The surface covered by this antibody Fv was a largely helical patch, bordered by loops, on a sequence from an OmpA-OmpF porin (OOP family) of Marinagarivorans. It presented a mixture of aromatic rings, amides and charged side chains. All structures and binding outcomes described here were predicted by computer, and none was measured.

Target sequence: MNYVSINGERYEKRLLDLATTYTTGRGEGELSKKEVLSLITCAKDGMSVTEPELKTLYFIRQNFNFSRAAIELFDAQMLTL

Starting Fv: VH: DVQLQESGPSLVKPSQTLSLTCSVTGDSLSLVAWSWIRKFPGNRLEYMGYVNNNGKAYYNPSLKSRISITRDTSKNQYYLDLNSVTTEDTATYYCANRQLDYWGQGTLVTVSA VL: DIVLTQSPATLSVTPGNSVSLSCRASQSVKNYLHWYQQKSHESPRLLIKYASTRNSGIPSRFRGRGRGTRFRLSINSVETEDFGMYFCQQSLSRISTFGGGTKLEIK

Predicted starting complex, target first:
Amino acid sequence: MNYVSINGERYEKRLLDLATTYTTGRGEGELSKKEVLSLITCAKDGMSVTEPELKTLYFIRQNFNFSRAAIELFDAQMLTL
Amino acid sequence: DVQLQESGPSLVKPSQTLSLTCSVTGDSLSLVAWSWIRKFPGNRLEYMGYVNNNGKAYYNPSLKSRISITRDTSKNQYYLDLNSVTTEDTATYYCANRQLDYWGQGTLVTVSA
Amino acid sequence: DIVLTQSPATLSVTPGNSVSLSCRASQSVKNYLHWYQQKSHESPRLLIKYASTRNSGIPSRFRGRGRGTRFRLSINSVETEDFGMYFCQQSLSRISTFGGGTKLEIK
Repeated sequence: MNYVSINGERYEKRLLDLATTYTTGRGEGELSKKEVLSLITCAKDGMSVTEPELKTLYFIRQNFNFSRAAIELFDAQMLTL
Repeated sequence: DVQLQESGPSLVKPSQTLSLTCSVTGDSLSLVAWSWIRKFPGNRLEYMGYVNNNGKAYYNPSLKSRISITRDTSKNQYYLDLNSVTTEDTATYYCANRQLDYWGQGTLVTVSA
Repeated sequence: DIVLTQSPATLSVTPGNSVSLSCRASQSVKNYLHWYQQKSHESPRLLIKYASTRNSGIPSRFRGRGRGTRFRLSINSVETEDFGMYFCQQSLSRISTFGGGTKLEIK
């Protein structure tokens, strides 16, 4: 598993790369509901979300833009992790 | 690791523009958003706004479009401009990352005639 | 706007005793509630993130609990270095808000 170091903290590269891809090149720079589901599915990987994955999802929550519907879905999903 | 340092004037006259710089070291800025916060006399904290990794900024409505937050990624610097200040803008100003776990040491700005 | 109301405004305690600080949100902030300590002439220090997770390096005598609109910060066996201001902060909104603070002072 690859990590990215930001402010001395390690984050999951796969999740950051997806969020970056979803917020560039597709138009408006916001994560959609569909893209949020994709991120969460990637983090679960058929298993429980790990501590680095959870930390990375919270980082994405604060540092990337979401549509209103997407942030609602994201926050609901985060409560189940 | 990451260090933040605010710089700028400590005294500003009413109606002038308050301009502050946040210099950041030890950080990858392309994936990070940065915030400005102020603390008034009497210990009230106010989140002023932030600028995202794509250069878009978001502001507290209480600042009535007097505020501008910008960045220069080549210099790892973030800027606060607050226009048309009054004595009510006297506060300690902090820069911090978006998650608010890294803060500068703060700079007191007094607005006085 | 989401208003955070902290109580009490001031809490006087003898070192060694335990205290509990309250933060109430005007609407649900889910678990996006964080606690900060600020001592005189220092910057705020993150203590608890996401209601109950201690930040790195924070002593275990600090504990956060709550969800939704009601949150508490507990400090077991208060030490002399714990005196100062305590703030809650919500990050559910794009523009965060802070509580008015609780001053923890020596009795």

Residues were numbered sequentially along each chain. Antibody residues carry the prefix VH or VL, and all others belong to the target. Each mutant was made from the best design so far, called the parent.

The mutant combining VH Asn53Gly and VL Tyr32His was predicted to be strongly affinity-lowering. VL Tyr32 had rested against target Tyr58, Arg61 and Asp75 and hydrogen-bonded to Asp75, whereas VH Asn53 had only grazed Asn63 and Phe64. The shorter histidine may have failed to span the tyrosine's site, but no reliable binding geometry emerged to show this.

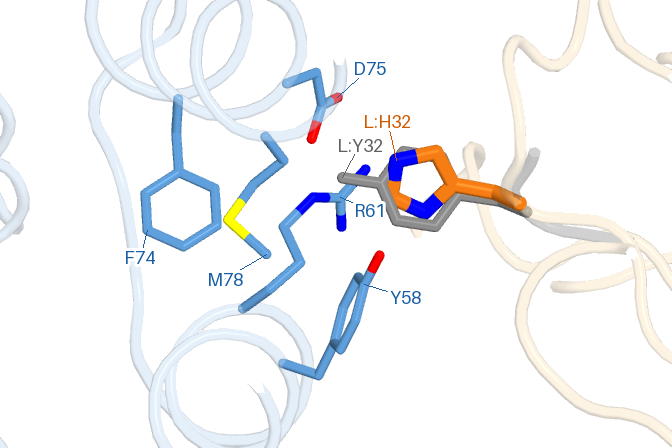
VL Tyr32His is shown with target Tyr58, Arg61 and Asp75, the old side chain in gray, the new in orange and the target residues in blue. Here and below, any dashes link polar atoms that lie close in one sampled model; the text counts only contacts that most of the models share.

Owing to VL Lys30Val and VL Tyr50Phe, the modelled complex weakened greatly. VL Val30 still touched Leu79 but no longer reached Asp75, and VH Gln99 lost contact with Gln62. VL Phe50 stayed against target Tyr58. Losing the positive charge near Asp75, the tyrosine hydroxyl, or both could have been responsible.

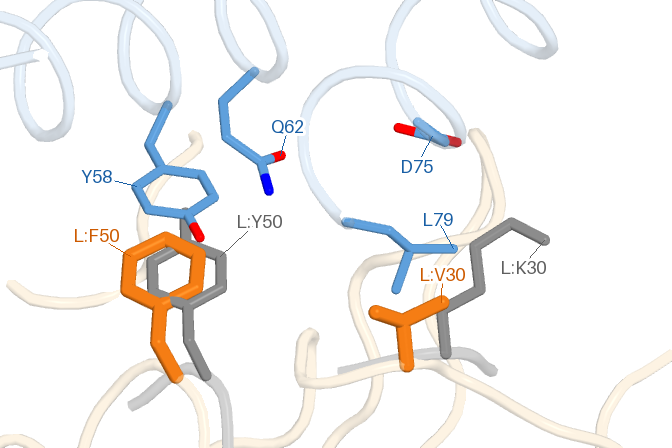
VL Lys30Val and VL Tyr50Phe are shown with target Tyr58, Gln62, Asp75 and Leu79.

The mutant with VH Tyr58Arg and VL Leu92Pro was expected to bind far less strongly than the parent, and could not be placed reliably. VH Tyr58 had hydrogen-bonded to Asn65, and the backbone of VL Leu92 to Arg61. Proline restricts backbone geometry and might have disrupted the latter bond.

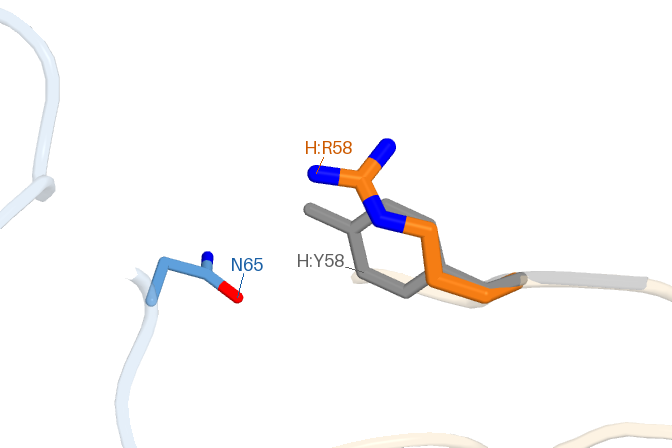
VH Tyr58Arg, superimposed on the parent's pose, is shown beside target Asn65.

The pairing of VL Lys30Leu and VL Tyr32Leu was computed to be severely affinity-lowering. Both original side chains had met Asp75, to which leucine could offer neither charge nor a hydrogen bond. With the mutant's orientation uncertain, that explanation remained tentative.

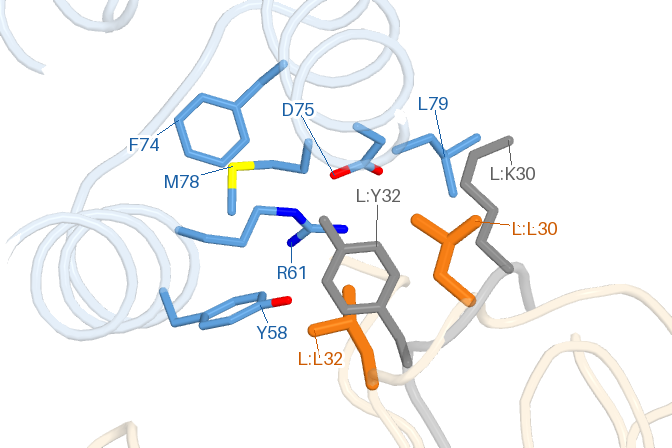
VL Lys30Leu and VL Tyr32Leu are shown with target Tyr58, Arg61, Asp75 and Leu79.

With VH Arg98Pro and VL Ser91Asp, the predicted complex weakened sharply and lacked a dependable structure. VH Arg98 had lain along Gln62 and bonded to its backbone, while VL Ser91 had brushed Arg61 and Gln62. Proline may have distorted CDR-H3, or aspartate may have been poorly accommodated. The starting design remained the parent.

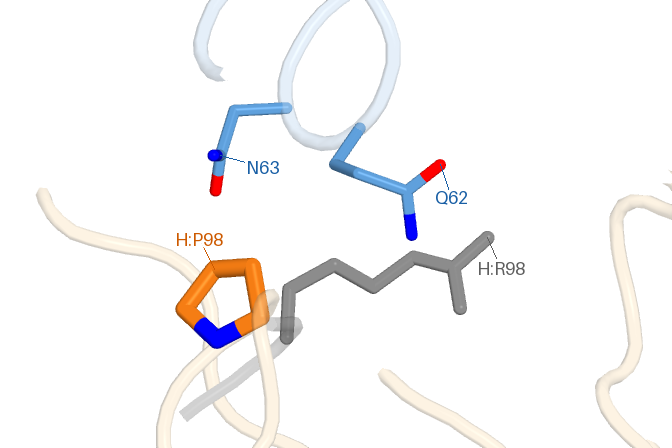
VH Arg98Pro, overlaid on the parent's pose, is shown with target Gln62 and Asn63.

The mutant with VH Leu29Ser and VH Asn54Gln seemed, in the model, to bind more strongly than the parent. VH Ser29 touched Ile6, where leucine had found no steady partner, and VH Val32 gained contact with Phe59. VH Asn54 had only skimmed Asn65, but glutamine, one methylene longer, hydrogen-bonded to the backbone of Thr23. Either mutation could have supplied the gain, and both were carried forward.

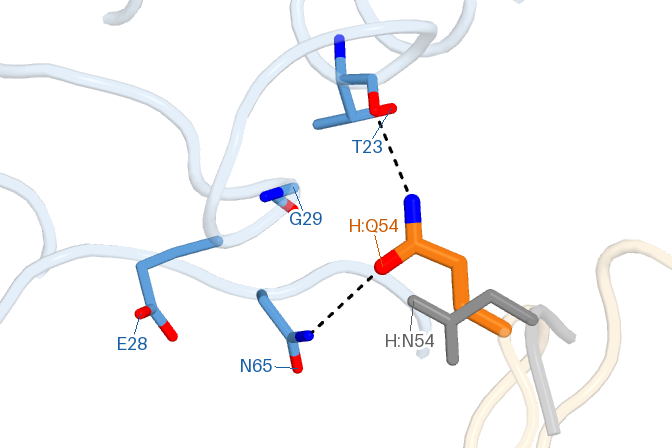
VH Asn54Gln is shown with target Thr23, Glu28, Gly29 and Asn65.

The combination of VH Tyr58Arg and VL Leu92Ser was predicted to be affinity-preserving and was not retained. VH Arg58 traded the bond to Asn65 for a salt bridge with Glu30, while VH Tyr50 bonded to Asn65 instead. VL Ser92 kept the backbone bond to Arg61. This suggested that proline had been the liability in the earlier VH Tyr58Arg mutant, although the parents differed.

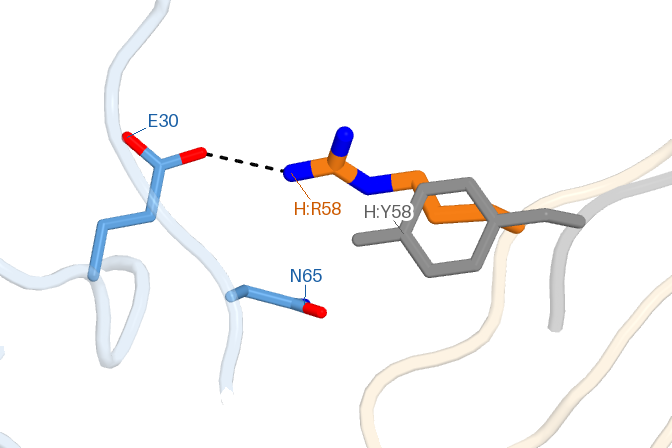
VH Tyr58Arg is shown with target Glu30 and Asn65.

Owing to VL Tyr32Leu and VL Tyr50Ile, the computed complex weakened. Both replacements still touched target Tyr58, and VL Leu32 also met Arg61, but it did not reach Asp75. VL Asn31 lost its hydrogen bond to target Tyr58. Aliphatic side chains apparently preserved some packing without sustaining the polar network.

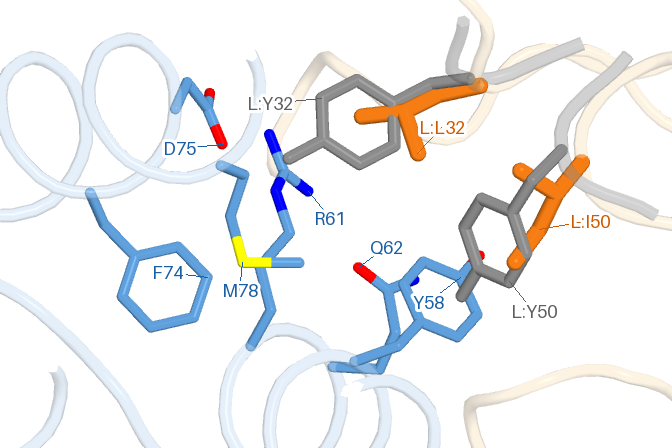
VL Tyr32Leu and VL Tyr50Ile are shown with target Tyr58, Arg61, Gln62 and Asp75.

The mutant with VH Asn53Leu and VL Tyr32Asn was expected to bind much less strongly than the parent. No trustworthy arrangement emerged, but asparagine was probably too short to bridge target Tyr58, Arg61 and Asp75 as the tyrosine had. The effect of leucine near Asn63 and Phe64 could not be separated.

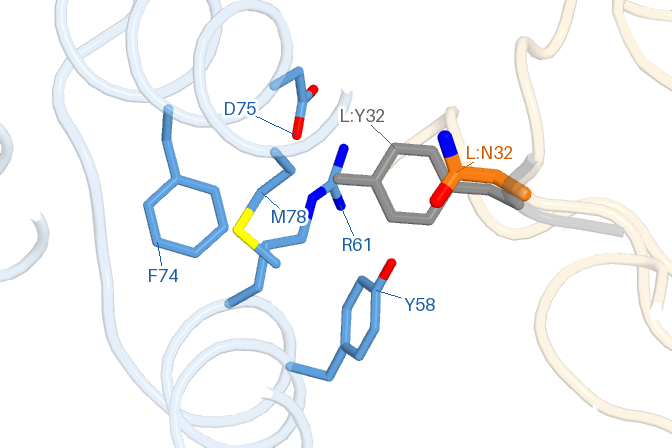
VL Tyr32Asn, superimposed on the parent's pose, is shown with target Tyr58, Arg61 and Asp75.

The pair VH Tyr58Val and VL Tyr50Ser was modelled as affinity-lowering. The smaller side chains lost contact with Asn65 and target Tyr58, respectively, and VL Asn31 again lost its bond. New hydrogen bonds, from VL Tyr32 to Arg61 and from VL His34 to target Tyr58, apparently did not compensate.

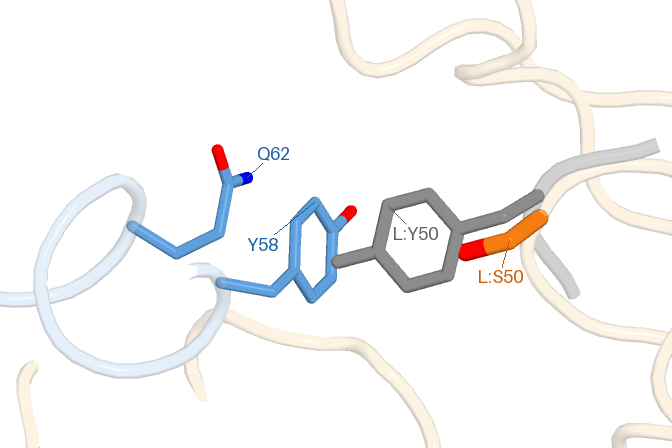
VL Tyr50Ser is shown with target Tyr58 and Gln62.

Through VH Asn53His and VH Gln99Glu, the predicted complex strengthened. Where asparagine had made only glancing contact, VH His53 lay against Phe64 and bonded to the backbone of Asn63, as suits a polar aromatic ring. VH Glu99 kept contact with Gln62 but gave up Phe59 and a bond to Asn63. Meanwhile VH Arg98 met Asn63, and the VL Ser91 backbone bonded to Gln62. The contributions were not isolated, and this double mutant became the parent.

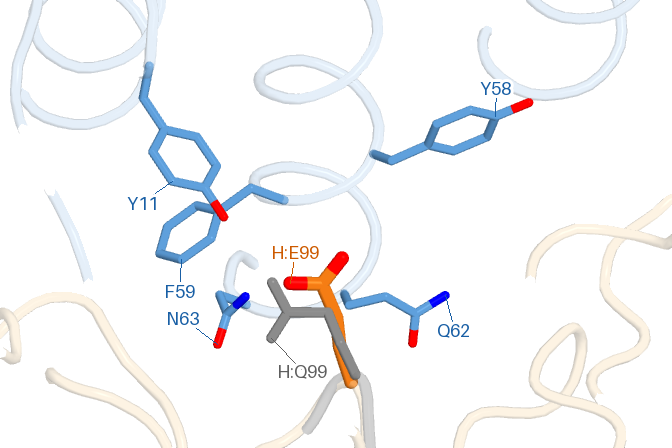
VH Gln99Glu is shown with target Phe59, Gln62 and Asn63.

The mutant with the reversions VH Gln54Asn and VH Glu99Gln appeared, by prediction, to bind less strongly than the parent. VH Asn54 lost the Thr23 bond and merely grazed Gly29. VH Gln99 regained Phe59, but the bond between VL Ser91 and Gln62 vanished. At least one of the replaced residues therefore seemed useful, and both stayed in the parent.

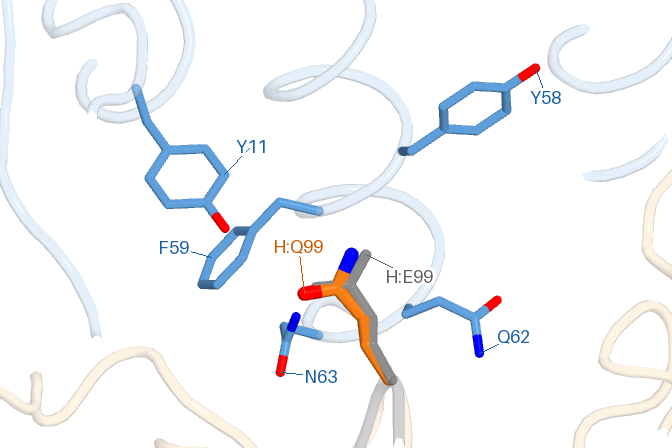
VH Glu99Gln is shown with target Phe59, Gln62 and Asn63.

The mutant carrying VH Ser28Asn and VL Leu92Ile was computed to be affinity-preserving and was set aside. VH Asn28 lost only a marginal contact with Asn7. VL Ile92 bonded to Arg61 as leucine and serine had, consistent with a position that worked through its backbone.

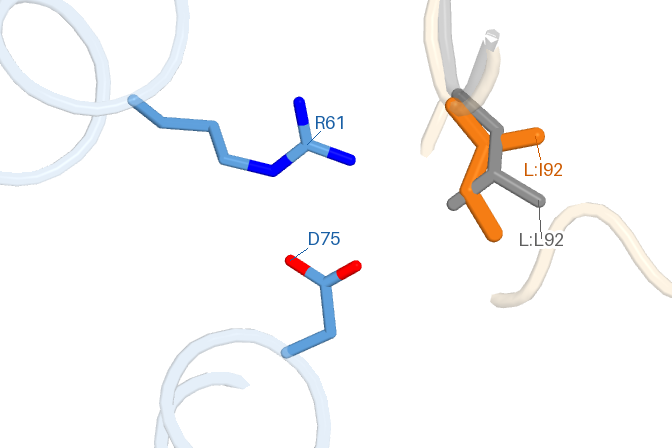
VL Leu92Ile is shown with target Arg61 and Asp75.

Owing to VH Arg98Glu and VH Tyr102Trp, the modelled complex weakened drastically, leaving its geometry uncertain. VH Arg98 had bonded to the backbone of Gln62, and VH Tyr102 to that of Asn7. The charge reversal, or the bulkier ring without a hydroxyl, could have undone these contacts.

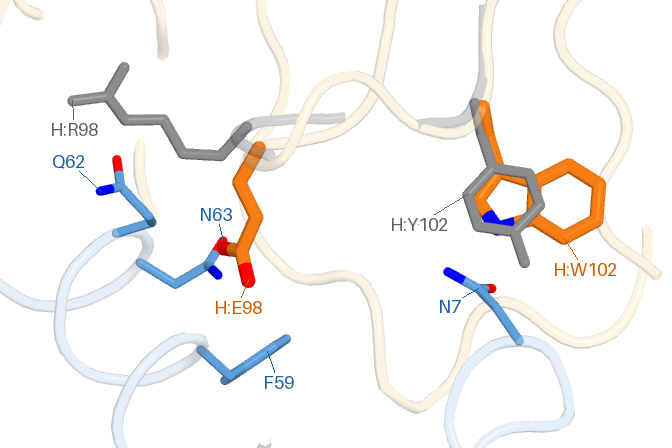
VH Arg98Glu and VH Tyr102Trp, overlaid on the parent's pose, are shown with target Asn7, Phe59, Gln62 and Asn63.

The mutant with VL Asn31Ser and VL Tyr32Arg was predicted to bind far less strongly than the parent. VL Ser31 lost the bond to target Tyr58. In place of the ring's packing, VL Arg32 formed a salt bridge with Asp75 but sat close to Arg61, probably incurring repulsion. Bonds from VH His53 and VH Tyr102 to the target backbone also disappeared.

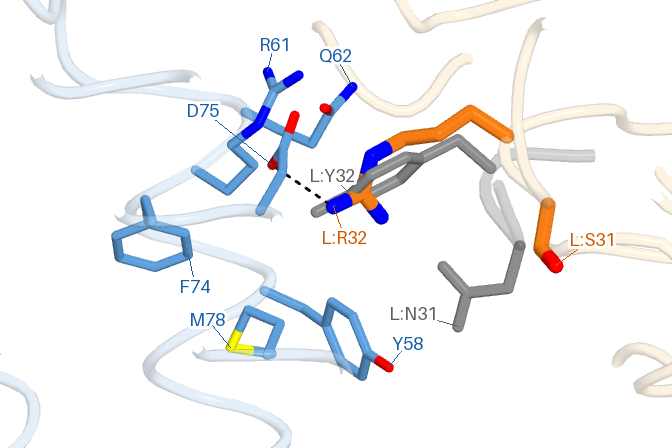
VL Asn31Ser and VL Tyr32Arg are shown with target Tyr58, Arg61 and Asp75.

With VH Arg98Lys and VL Arg94Pro, the predicted complex stayed about as stable as before. VH Lys98 still lay against Gln62 but lost the backbone bond and the Asn63 contact, while VL Pro94 gave up only faint contacts with Asn65 and Phe66. VH His53 and VH Tyr102 lost their bonds to the target backbone. New bonds to Asn7 and a salt bridge from VL Lys30 to Asp75 may have balanced these losses. The parent was kept.

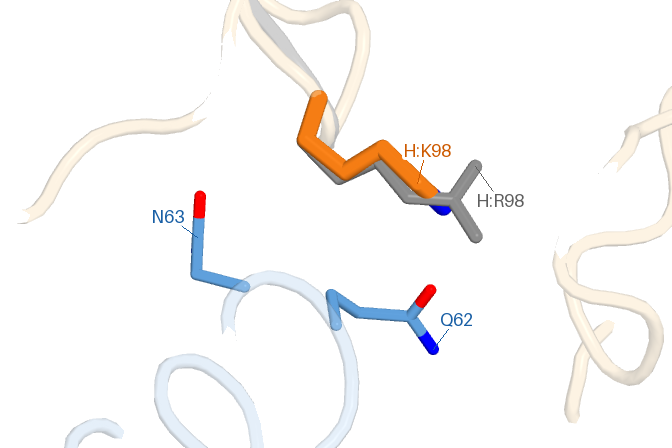
VH Arg98Lys is shown with target Gln62 and Asn63.

The best design overall carried VH Leu29Ser, VH Asn53His, VH Asn54Gln and VH Gln99Glu, with VL unchanged, and was predicted to bind far better than the starting Fv.

Final Fv: VH: DVQLQESGPSLVKPSQTLSLTCSVTGDSSSLVAWSWIRKFPGNRLEYMGYVNHQGKAYYNPSLKSRISITRDTSKNQYYLDLNSVTTEDTATYYCANRELDYWGQGTLVTVSA VL: DIVLTQSPATLSVTPGNSVSLSCRASQSVKNYLHWYQQKSHESPRLLIKYASTRNSGIPSRFRGRGRGTRFRLSINSVETEDFGMYFCQQSLSRISTFGGGTKLEIK

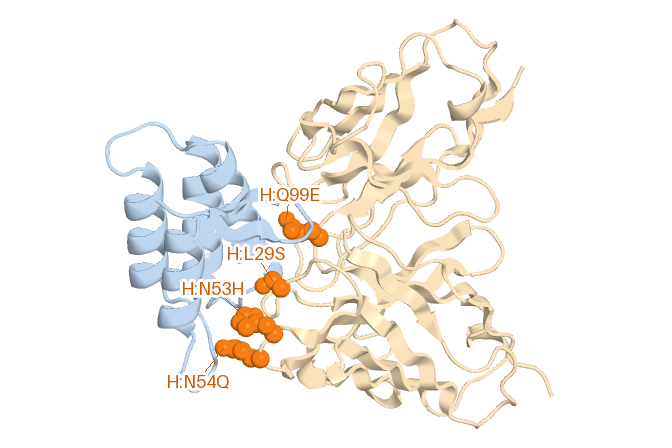
The whole final complex is shown with the target in pale blue, the Fv in pale orange and the side chains that differ from the start as orange spheres.

On the helical face formed by target Tyr58, Arg61 and Asp75, the predictions favored rings that could also hydrogen-bond, VL Tyr32 and VL Tyr50, supported by VL Lys30 and VL Asn31. Every mutant that altered this group fared worse, although each carried two mutations. Around Gln62, Asn63 and Phe64, they favored a long positive side chain at VH 98, together with VH His53 and VH Glu99. At the edges, the preferred design set a small VH Ser29 against Ile6, a longer amide, VH Gln54, against Thr23, and VH Tyr102 against Asn7. VH 58 accepted tyrosine or arginine, and VL 92 accepted leucine, isoleucine or serine. The predictions argued against shrinking the interface tyrosines, placing positive charge beside Arg61, reversing the charge at VH 98, and introducing proline at VH 98 or VL 92.